Editing an antibody Fv against ChrR

The target is the bacterial anti-ECF sigma factor ChrR.

Target sequence: MTEIVWKRLEDVTPQYVTEGISVCLLWQGKSNSQAMVVEIAPGAKWNGIDSHDDNSEEIFVISGIFNDGLRDYPAGTFIHHPIGSSHIPQSMTGCKLFIFYPAKLSK

Starting Fv, numbered sequentially along each chain: VH: QVQLVQSGAEVKKPGASVKVSCKASGYTYYPEYDNWVRQAPGQGLEWMGEIDSLDDETYYDEKFQGRVTMTRDTSISTAYMELSRLRSDDTAVYYCAREETLANFRKMYWGQGTTVTVSS VL: DIQMTQSPSFLSASVGDRVTITCRASQSIRRKLAWYQQKPEKAPKRLIYKASNLESGVPSRFSGSGSGTEFTLTISSLQPEDFATYYCQQTYSSTYTFGQGTKLEIK

Co-folded model of the target and the binder:
């Protein structure tokens, strides 16, 4: 990595990955590492099971209340989902998340 | 929406080479992985290999090692598959397929297929 | 290479039936399995990735399950447009392999 990469969220076109859930990709690195902002509309729920096969998932709740199928996480909460975990992302209130997928430590 | 448009049908003699192109049009997610899959008449699907959009790293099935080359030209959003030393059992429909990844979400797009006929 | 064996090779069923197709891997592939549908003279279409995740736009009557070496694709209520050949594919190793296919005919 030889250059600072920066992006304003307002300049990124959101991509809907399922109804009510959108992603603004901020950065893509090697080994499937990614940084993004995810918005979950009020009442929206991931369709199926979201599993983490190759990377952990590092989540910071920017606003609203996030639920991963286990508990509610209010704004200001950090969540680490380890490799091999699965969950059902959802939000009754709507929420905005920062999510970082680190590069795999090994193949 | 992404559409993958492949080059037209080809008729080749044994010993020749064929290069199939796959041009992407429309908006895409990031990152991209291009796969090549073939299907002989009346047969099932056969994975040939893939190329990673970030570093052009390739992974080939051992059946095709030494005969297949997969490349990309990002300036024209086009992937290529070249198969050399063709023989009659290489007669098949050749598909390109692009997988986009965003978080844990995946989306796959397919080209229409390119018929390659190898006959003496 | 990891061998993928589907059963049955051929299946005939009526509209409204629940249909199950199985796929067995020669070694554990964890959850790195995909299911494809292919209609005559058409490119394949991926239905499911990571064993149970539904591809965008695929009807909810399709579902996948399993991990390790044994996987199933289920169509909960068969429709006339579901006439096709179905393939599983492992995506665990550096070389991917398809199963031999299951031809499904609608009675």
């Amino acid at each position: 990595m030889t250059e600072i990469v920066w992006k304003r969220l307002e300049d990124v076109t959101p991509q809907y990955v399922t109804e009510g859930i959108s992603v603004c990709l901020l950065w893509q690195g090697k080994s499937n590492s990614q940084a993004m902002v995810v918005e979950i509309a009020p009442g929206a729920k991931w369709n199926g099971i979201d599993s983490h096969d190759d990377n952990s998932e590092e989540i910071f709740v920017i606003s609203g209340i996030f639920n991963d199928g286990l508990r509610d996480y209010p704004a200001g909460t950090f969540i680490h989902h380890p490799i091999g975990s699965s969950h059902i992302p959802q939000s009754m209130t709507g929420c905005k998340l920062f999510i970082f997928y680190p590069a795999k430590l090994s193949k | 929406q992404v559409q993958l448009v492949q080059s037209g049908a080809e008729v080749k003699k044994p010993g020749a080479s064929v290069k199939v192109s796959c041009k992407a049009s429309g908006y895409t997610y990031y990152p991209e992985y291009d796969n090549w899959v073939r299907q002989a008449p009346g047969q099932g699907l056969e994975w040939m290999g893939e190329i990673d959009s970030l570093d052009d790293e390739t992974y080939y099935d051992e059946k095709f090692q030494g005969r297949v080359t997969m490349t990309r030209d990002t300036s024209i959003s086009t992937a290529y598959m070249e198969l050399s030393r063709l023989r009659s059992d290489d007669t098949a429909v050749y598909y390109c397929a692009r997988e986009e990844t965003l978080a844990n979400f995946r989306k796959m797009y397919w080209g229409q297929g390119t018929t390659v006929t190898v006959s003496s | 290479d990891i061998q993928m064996t589907q059963s049955p090779s051929f299946l005939s069923a009526s509209v409204g039936d629940r249909v199950t197709i199985t796929c067995r891997a020669s070694q554990s592939i964890r959850r790195k399995l995909a299911w494809y549908q292919q209609k005559p003279e058409k490119a394949p279409k991926r239905l499911i990735y990571k064993a149970s995740n539904l591809e965008s736009g695929v009807p909810s009557r399709f579902s996948g399950s399993g991990s390790g070496t044994e996987f199933t694709l289920t169509i909960s209520s068969l429709q006339p447009e579901d006439f096709a050949t179905y393939y599983c594919q492992q995506t665990y190793s550096s070389t991917y392999t398809f199963g031999q296919g299951t031809k499904l005919e609608i009675k």

All structures and binding outcomes here are computed predictions, not experimental measurements.

Trial 1 makes VH L102N, A103F and N104D and VL R30H in the starting design, which serves as the template, meaning the best design so far. Predicted binding is reduced. Neither design can be placed reliably on the target, so contacts cannot explain the difference, and the edits are dropped.

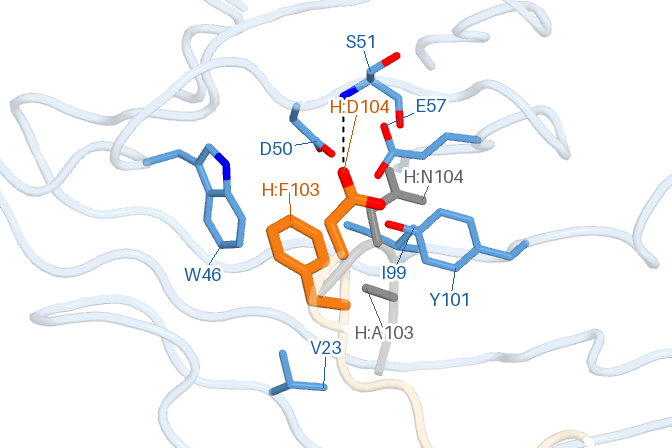
VH A103F and N104D near target V23, W46, D50 and Y101, with old side chains gray, new ones orange and target residues blue. Only one of the repeated predictions is pictured each time, with dashes for its possible hydrogen bonds; the text follows the consensus of the predictions, so the two can differ.

Trial 2 combines VH Y33F, L102V and F105E with VL N53Y, and is predicted to weaken binding. The position of the Fv remains too uncertain to interpret, and the template stands.

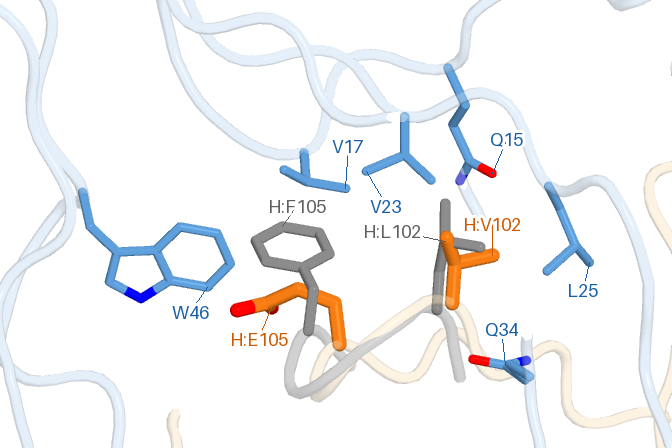
VH L102V and F105E with target Q15, V17, V23, L25 and W46.

Trial 3 introduces VH Y30W, Y33F and L54Y and VL R31H. Predicted binding is improved, and a defined interface emerges. VH W30 hydrogen-bonds to target Q15, and VH Y54 lies against target G29 and K30. VL H31 only grazes target D53, while VH F33 has no consistent partner. The larger aromatic side chains may help seat the Fv on the target's strands, but no edit can be credited alone. All four enter the template.

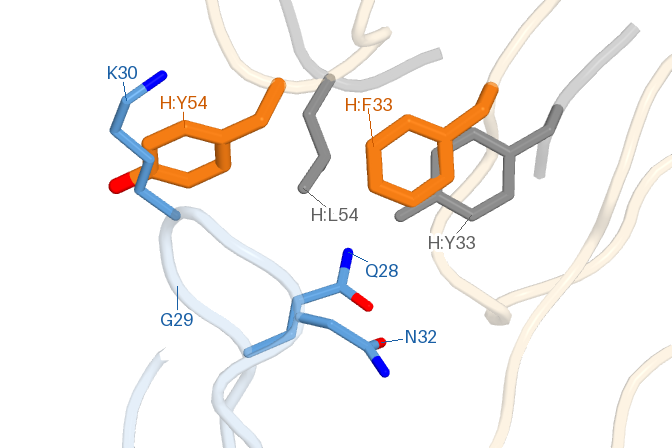
VH L54Y and Y33F with target Q28, G29, K30 and N32.

Trial 4, VL K32Q, leaves predicted binding essentially unchanged. Both side chains rest against target D53, but glutamine replaces the salt bridge to target D54 with a hydrogen bond. Some other contacts disappear, including a salt bridge from VH E57 to target K30. A positive charge at VL 32 thus seems dispensable, despite its acidic neighbors. The template keeps lysine.

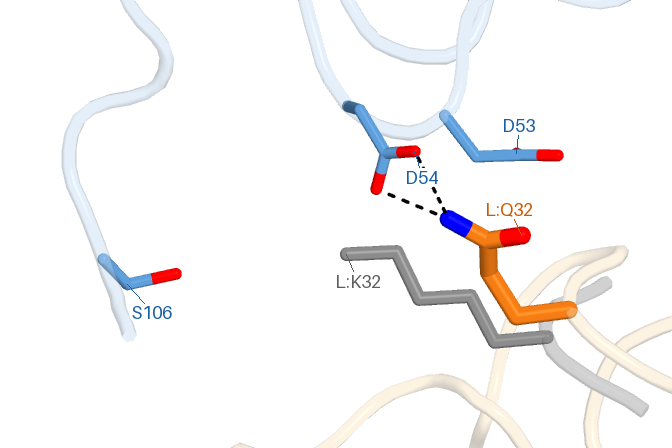
VL K32Q with target D53, D54 and S106.

In trial 5, VH Y54F, T101V, N104G and F105Y together are predicted to weaken binding. Both aromatic replacements preserve their packing. Valine at VH 101, however, loses threonine's hydrogen bond to target N32, and glycine at VH 104 gives up hydrogen bonds to target D50 and H52. The missing polar contacts are a plausible cause, though their effects cannot be separated. None of the edits is kept.

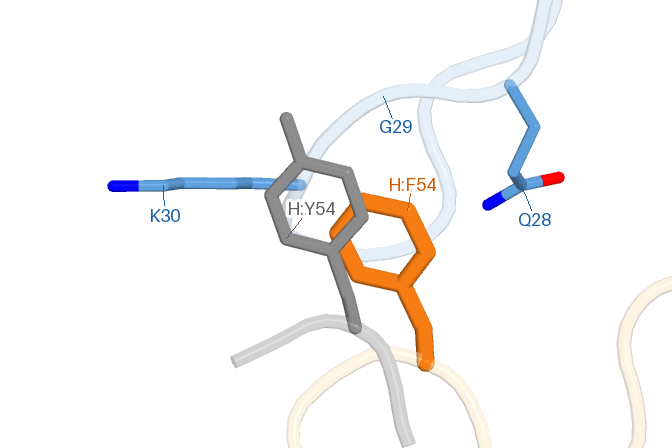
VH Y54F with target Q28, G29 and K30.

Trial 6 pairs VH F105A with VL K32Q and is predicted to strengthen binding. Alanine retains contact with target V17 but no longer reaches target W46, and glutamine stays against target D53 without the salt bridge to D54. Meanwhile VH L102 gains packing with target Q15 and V17, and VL N53 hydrogen-bonds to target W46. Because VL K32Q alone makes little difference on this template, the gain probably depends on VH F105A, whose smaller side chain may let CDR-H3 settle closer. Both edits are carried forward.

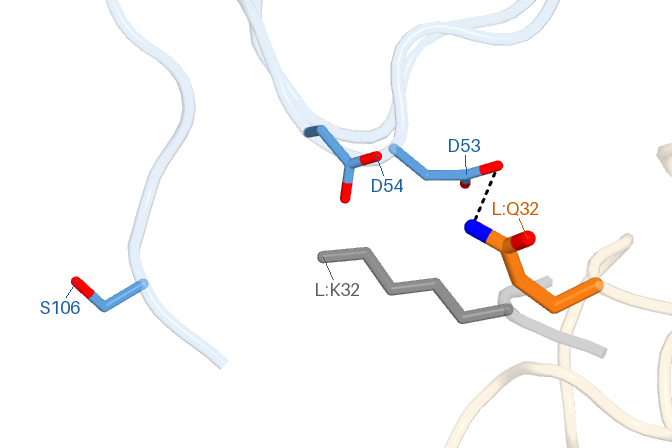
VL K32Q beside target D53, D54 and S106.

With VL Q32E in trial 7, predicted binding is reduced. A neutral amide resting on target D53 becomes a carboxylate of nearly the same shape, bringing two negative charges together. Repulsion probably outweighs the contacts gained elsewhere, and the template retains glutamine.

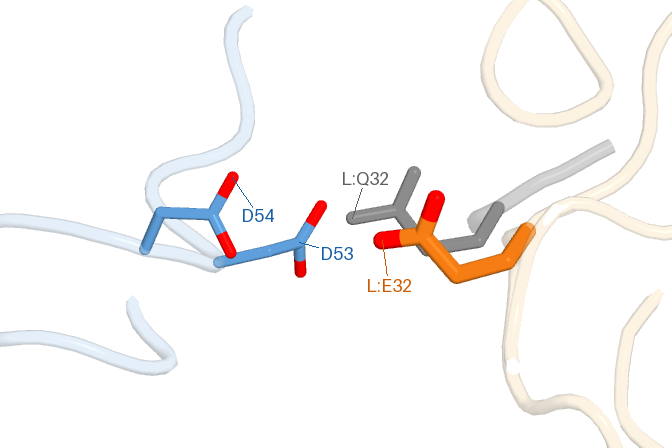
VL Q32E with target D53 and D54.

Trial 8 makes VH N104G and A105S and VL Q32R and S52T. The set is predicted to weaken binding. VH 104 loses its hydrogen bond to target D50, VH 105 leaves target V17, and VL 52 loses its hydrogen bond to the backbone of target I49. VL R32 forms a salt bridge with target D54 but also approaches the positive target K104. The whole Fv shifts, making the cause hard to assign. The template is unchanged.

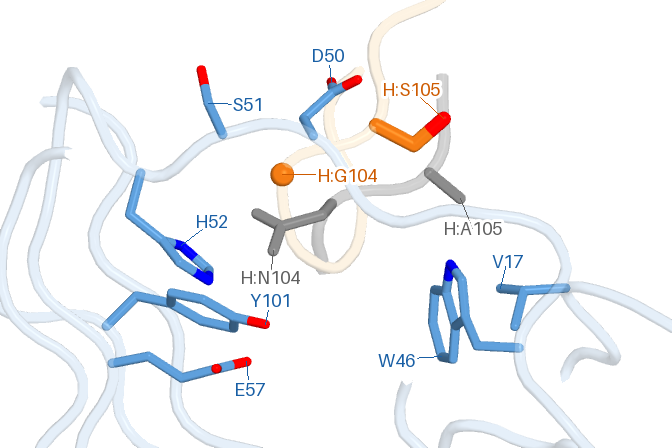
VH N104G and A105S with target V17, W46, D50 and H52.

The single edit of trial 9, VL Y92W, is predicted to strengthen binding. Tyrosine makes no lasting contact, whereas tryptophan lies against target D53 and D54. VL R30 and H31 also gain contacts with target D53. The broader ring appears to fill a gap beside this acidic loop without adding charge, and it joins the template.

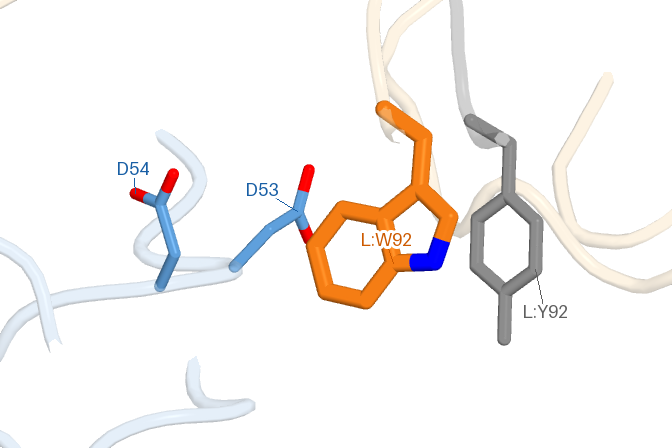
VL Y92W with target D53 and D54.

Trial 10 applies VH Y29F, Y54R, D55P and N104R, and predicted binding is greatly reduced. In the template, VH Y29 touches target Q15, VH Y54 covers target Q28 to K30, and VH N104 hydrogen-bonds to target D50. The variant cannot be placed reliably, so its contacts are unknown. Arginine near target K30, crowding at VH 104 or proline's restricted backbone could each contribute. The edits are discarded.

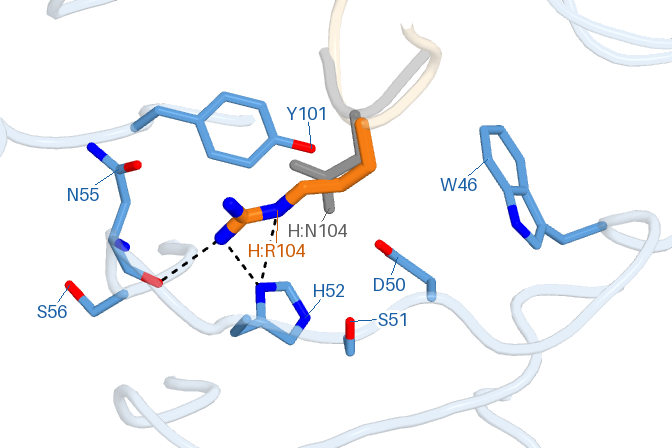
VH N104R with target W46, D50, S51, H52 and Y101.

Trial 11 brings in VH T101V and R106S with VL R30Y. Predicted binding is improved. VH 101 trades its hydrogen bond to target N32 for a backbone hydrogen bond to target Q34. VL Y30 rests on target D53 as arginine does, and neither residue at VH 106 steadily engages the target. These modest differences do not clearly explain the gain, although valine at VH 101, also present in trial 5, is evidently tolerated here. All three edits enter the template.

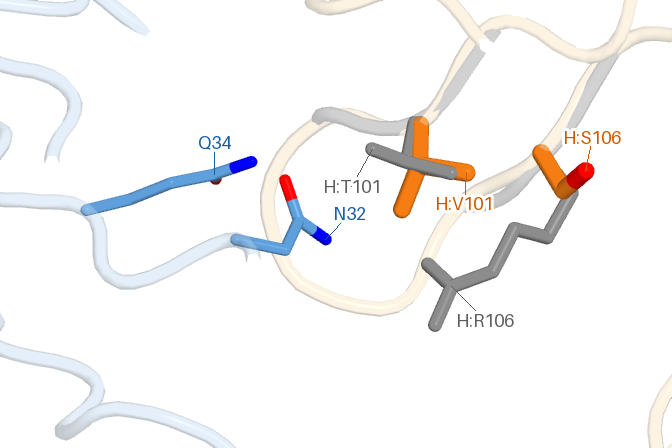
VH T101V and R106S with target N32 and Q34.

After VL S94D in trial 12, predicted binding is about the same. Serine and aspartate both merely brush target K107, and no salt bridge forms. An opposite charge seems to offer little at so loose a contact, and serine stays.

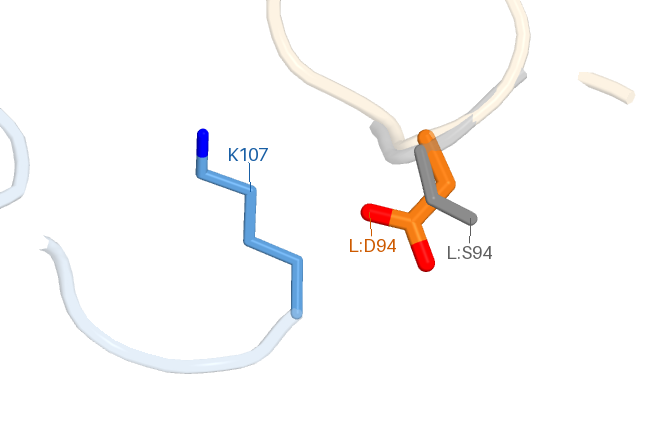
VL S94D with target K107.

Trial 13 makes VH W30Y, VL Y30R and VL W92Y, which are predicted to weaken binding. VH 30 moves from target Q15 and V17 to L25, VL 30 keeps only a glancing contact with target D53, and VL 92 loses the acidic loop. That last loss agrees with trial 9, while the share of the other two edits is unresolved. The template stands.

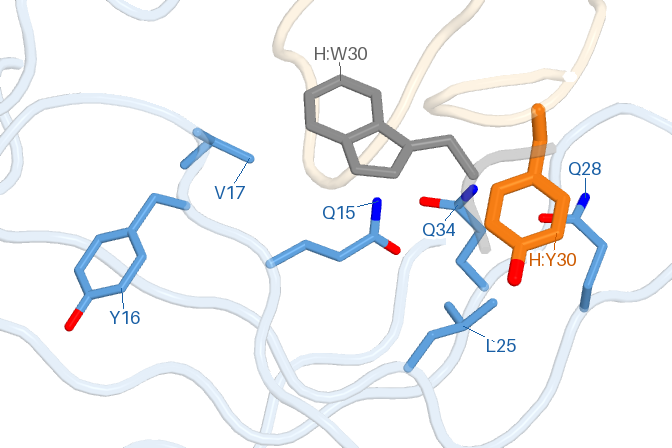
VH W30Y with target Q15, V17, L25 and Q28.

For VH A103T and VL S93E in trial 14, predicted binding is reduced. Threonine keeps alanine's backbone hydrogen bond to target Q34 and its packing with target M36 and Y101, and adds target V23. Glutamate loses only a faint contact with target K107. The contacts offer no clear explanation, though a branched polar residue may fit poorly at VH 103, or extra negative charge may disfavor the acidic loop. Neither edit is kept.

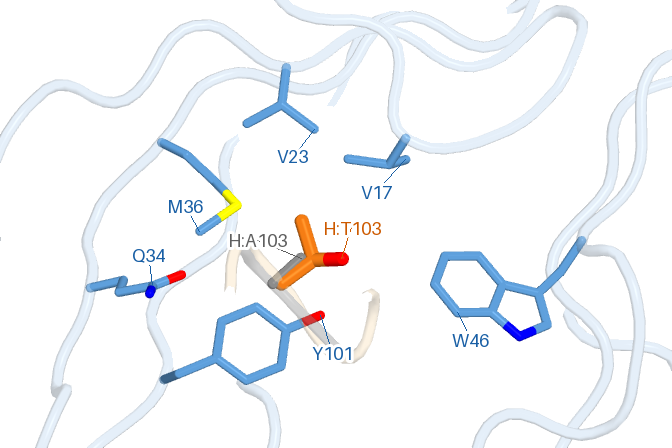
VH A103T with target V23, Q34, M36 and Y101.

Trial 15 combines VH F33Y, Y54L and N104G with VL Q32K, and is predicted to weaken binding. VH Y33 adds a hydrogen bond to target N32, and VL K32 exchanges contacts with target D53 for a salt bridge to D54. However, VH L54 no longer reaches target Q28 or K30, and VH G104 forfeits hydrogen bonds to target D50, H52 and the S51 backbone. These losses probably outweigh the additions, and the template is retained.

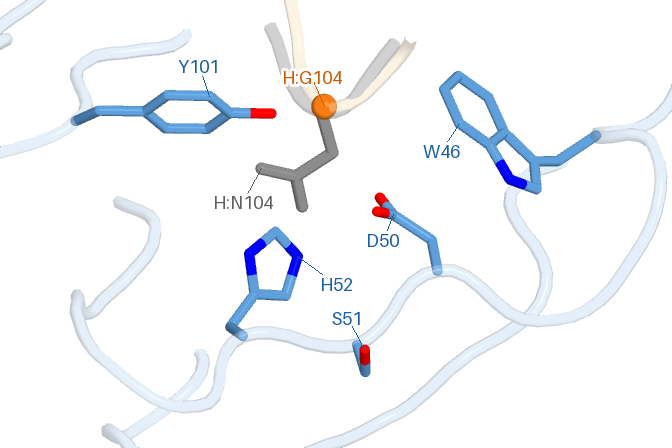
VH N104G with target W46, D50, S51, H52 and Y101.

The best design overall is the template from trial 11, carrying VH Y30W, Y33F, L54Y, T101V, F105A and R106S and VL R30Y, R31H, K32Q and Y92W. Its predicted binding is greatly improved over the start, and its interface is modelled with moderate confidence.

Final sequence: VH: QVQLVQSGAEVKKPGASVKVSCKASGYTYWPEFDNWVRQAPGQGLEWMGEIDSYDDETYYDEKFQGRVTMTRDTSISTAYMELSRLRSDDTAVYYCAREEVLANASKMYWGQGTTVTVSS VL: DIQMTQSPSFLSASVGDRVTITCRASQSIYHQLAWYQQKPEKAPKRLIYKASNLESGVPSRFSGSGSGTEFTLTISSLQPEDFATYYCQQTWSSTYTFGQGTKLEIK

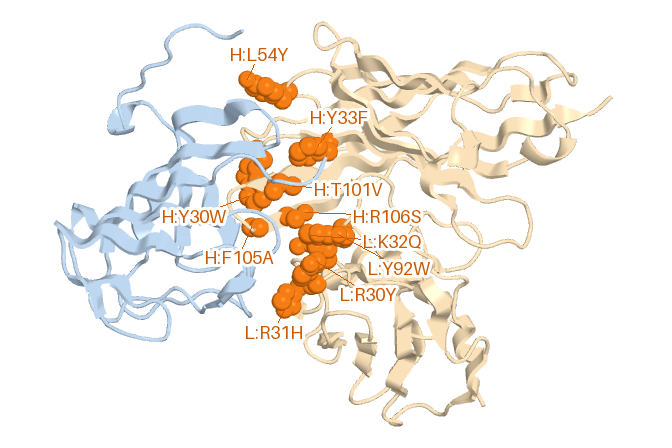
The whole final complex, with the target pale blue, the binder pale orange and side chains that differ from the start as orange spheres.

Against ChrR, the predictions favor a CDR-H3 that fits closely against the strands. VH V101 and A103 make backbone hydrogen bonds to target Q34, hydrophobic VH L102 covers target Q15, V17, V23 and L25, and small alanines appear to suit VH 103 and 105. VH N104 supplies a neutral amide for target D50, S51 and H52. Every design that replaces it has weaker predicted binding, although each carries other edits too.

Around this core, the predictions favor aromatic side chains: VH W30 on target Q15 and V17, VH Y54 across target Q28 to K30, and VL Y30 and W92 at the acidic loop, with only VL W92 tested alone. That loop, around target D53 and D54, appears well served by rings and polar partners such as VL H31 and Q32, with no clear need for a salt bridge. The predictions argue most directly against a negative charge at VL 32, and more tentatively against a bulky VH 105, smaller side chains at VH 30 and 54, and the loss of asparagine at VH 104.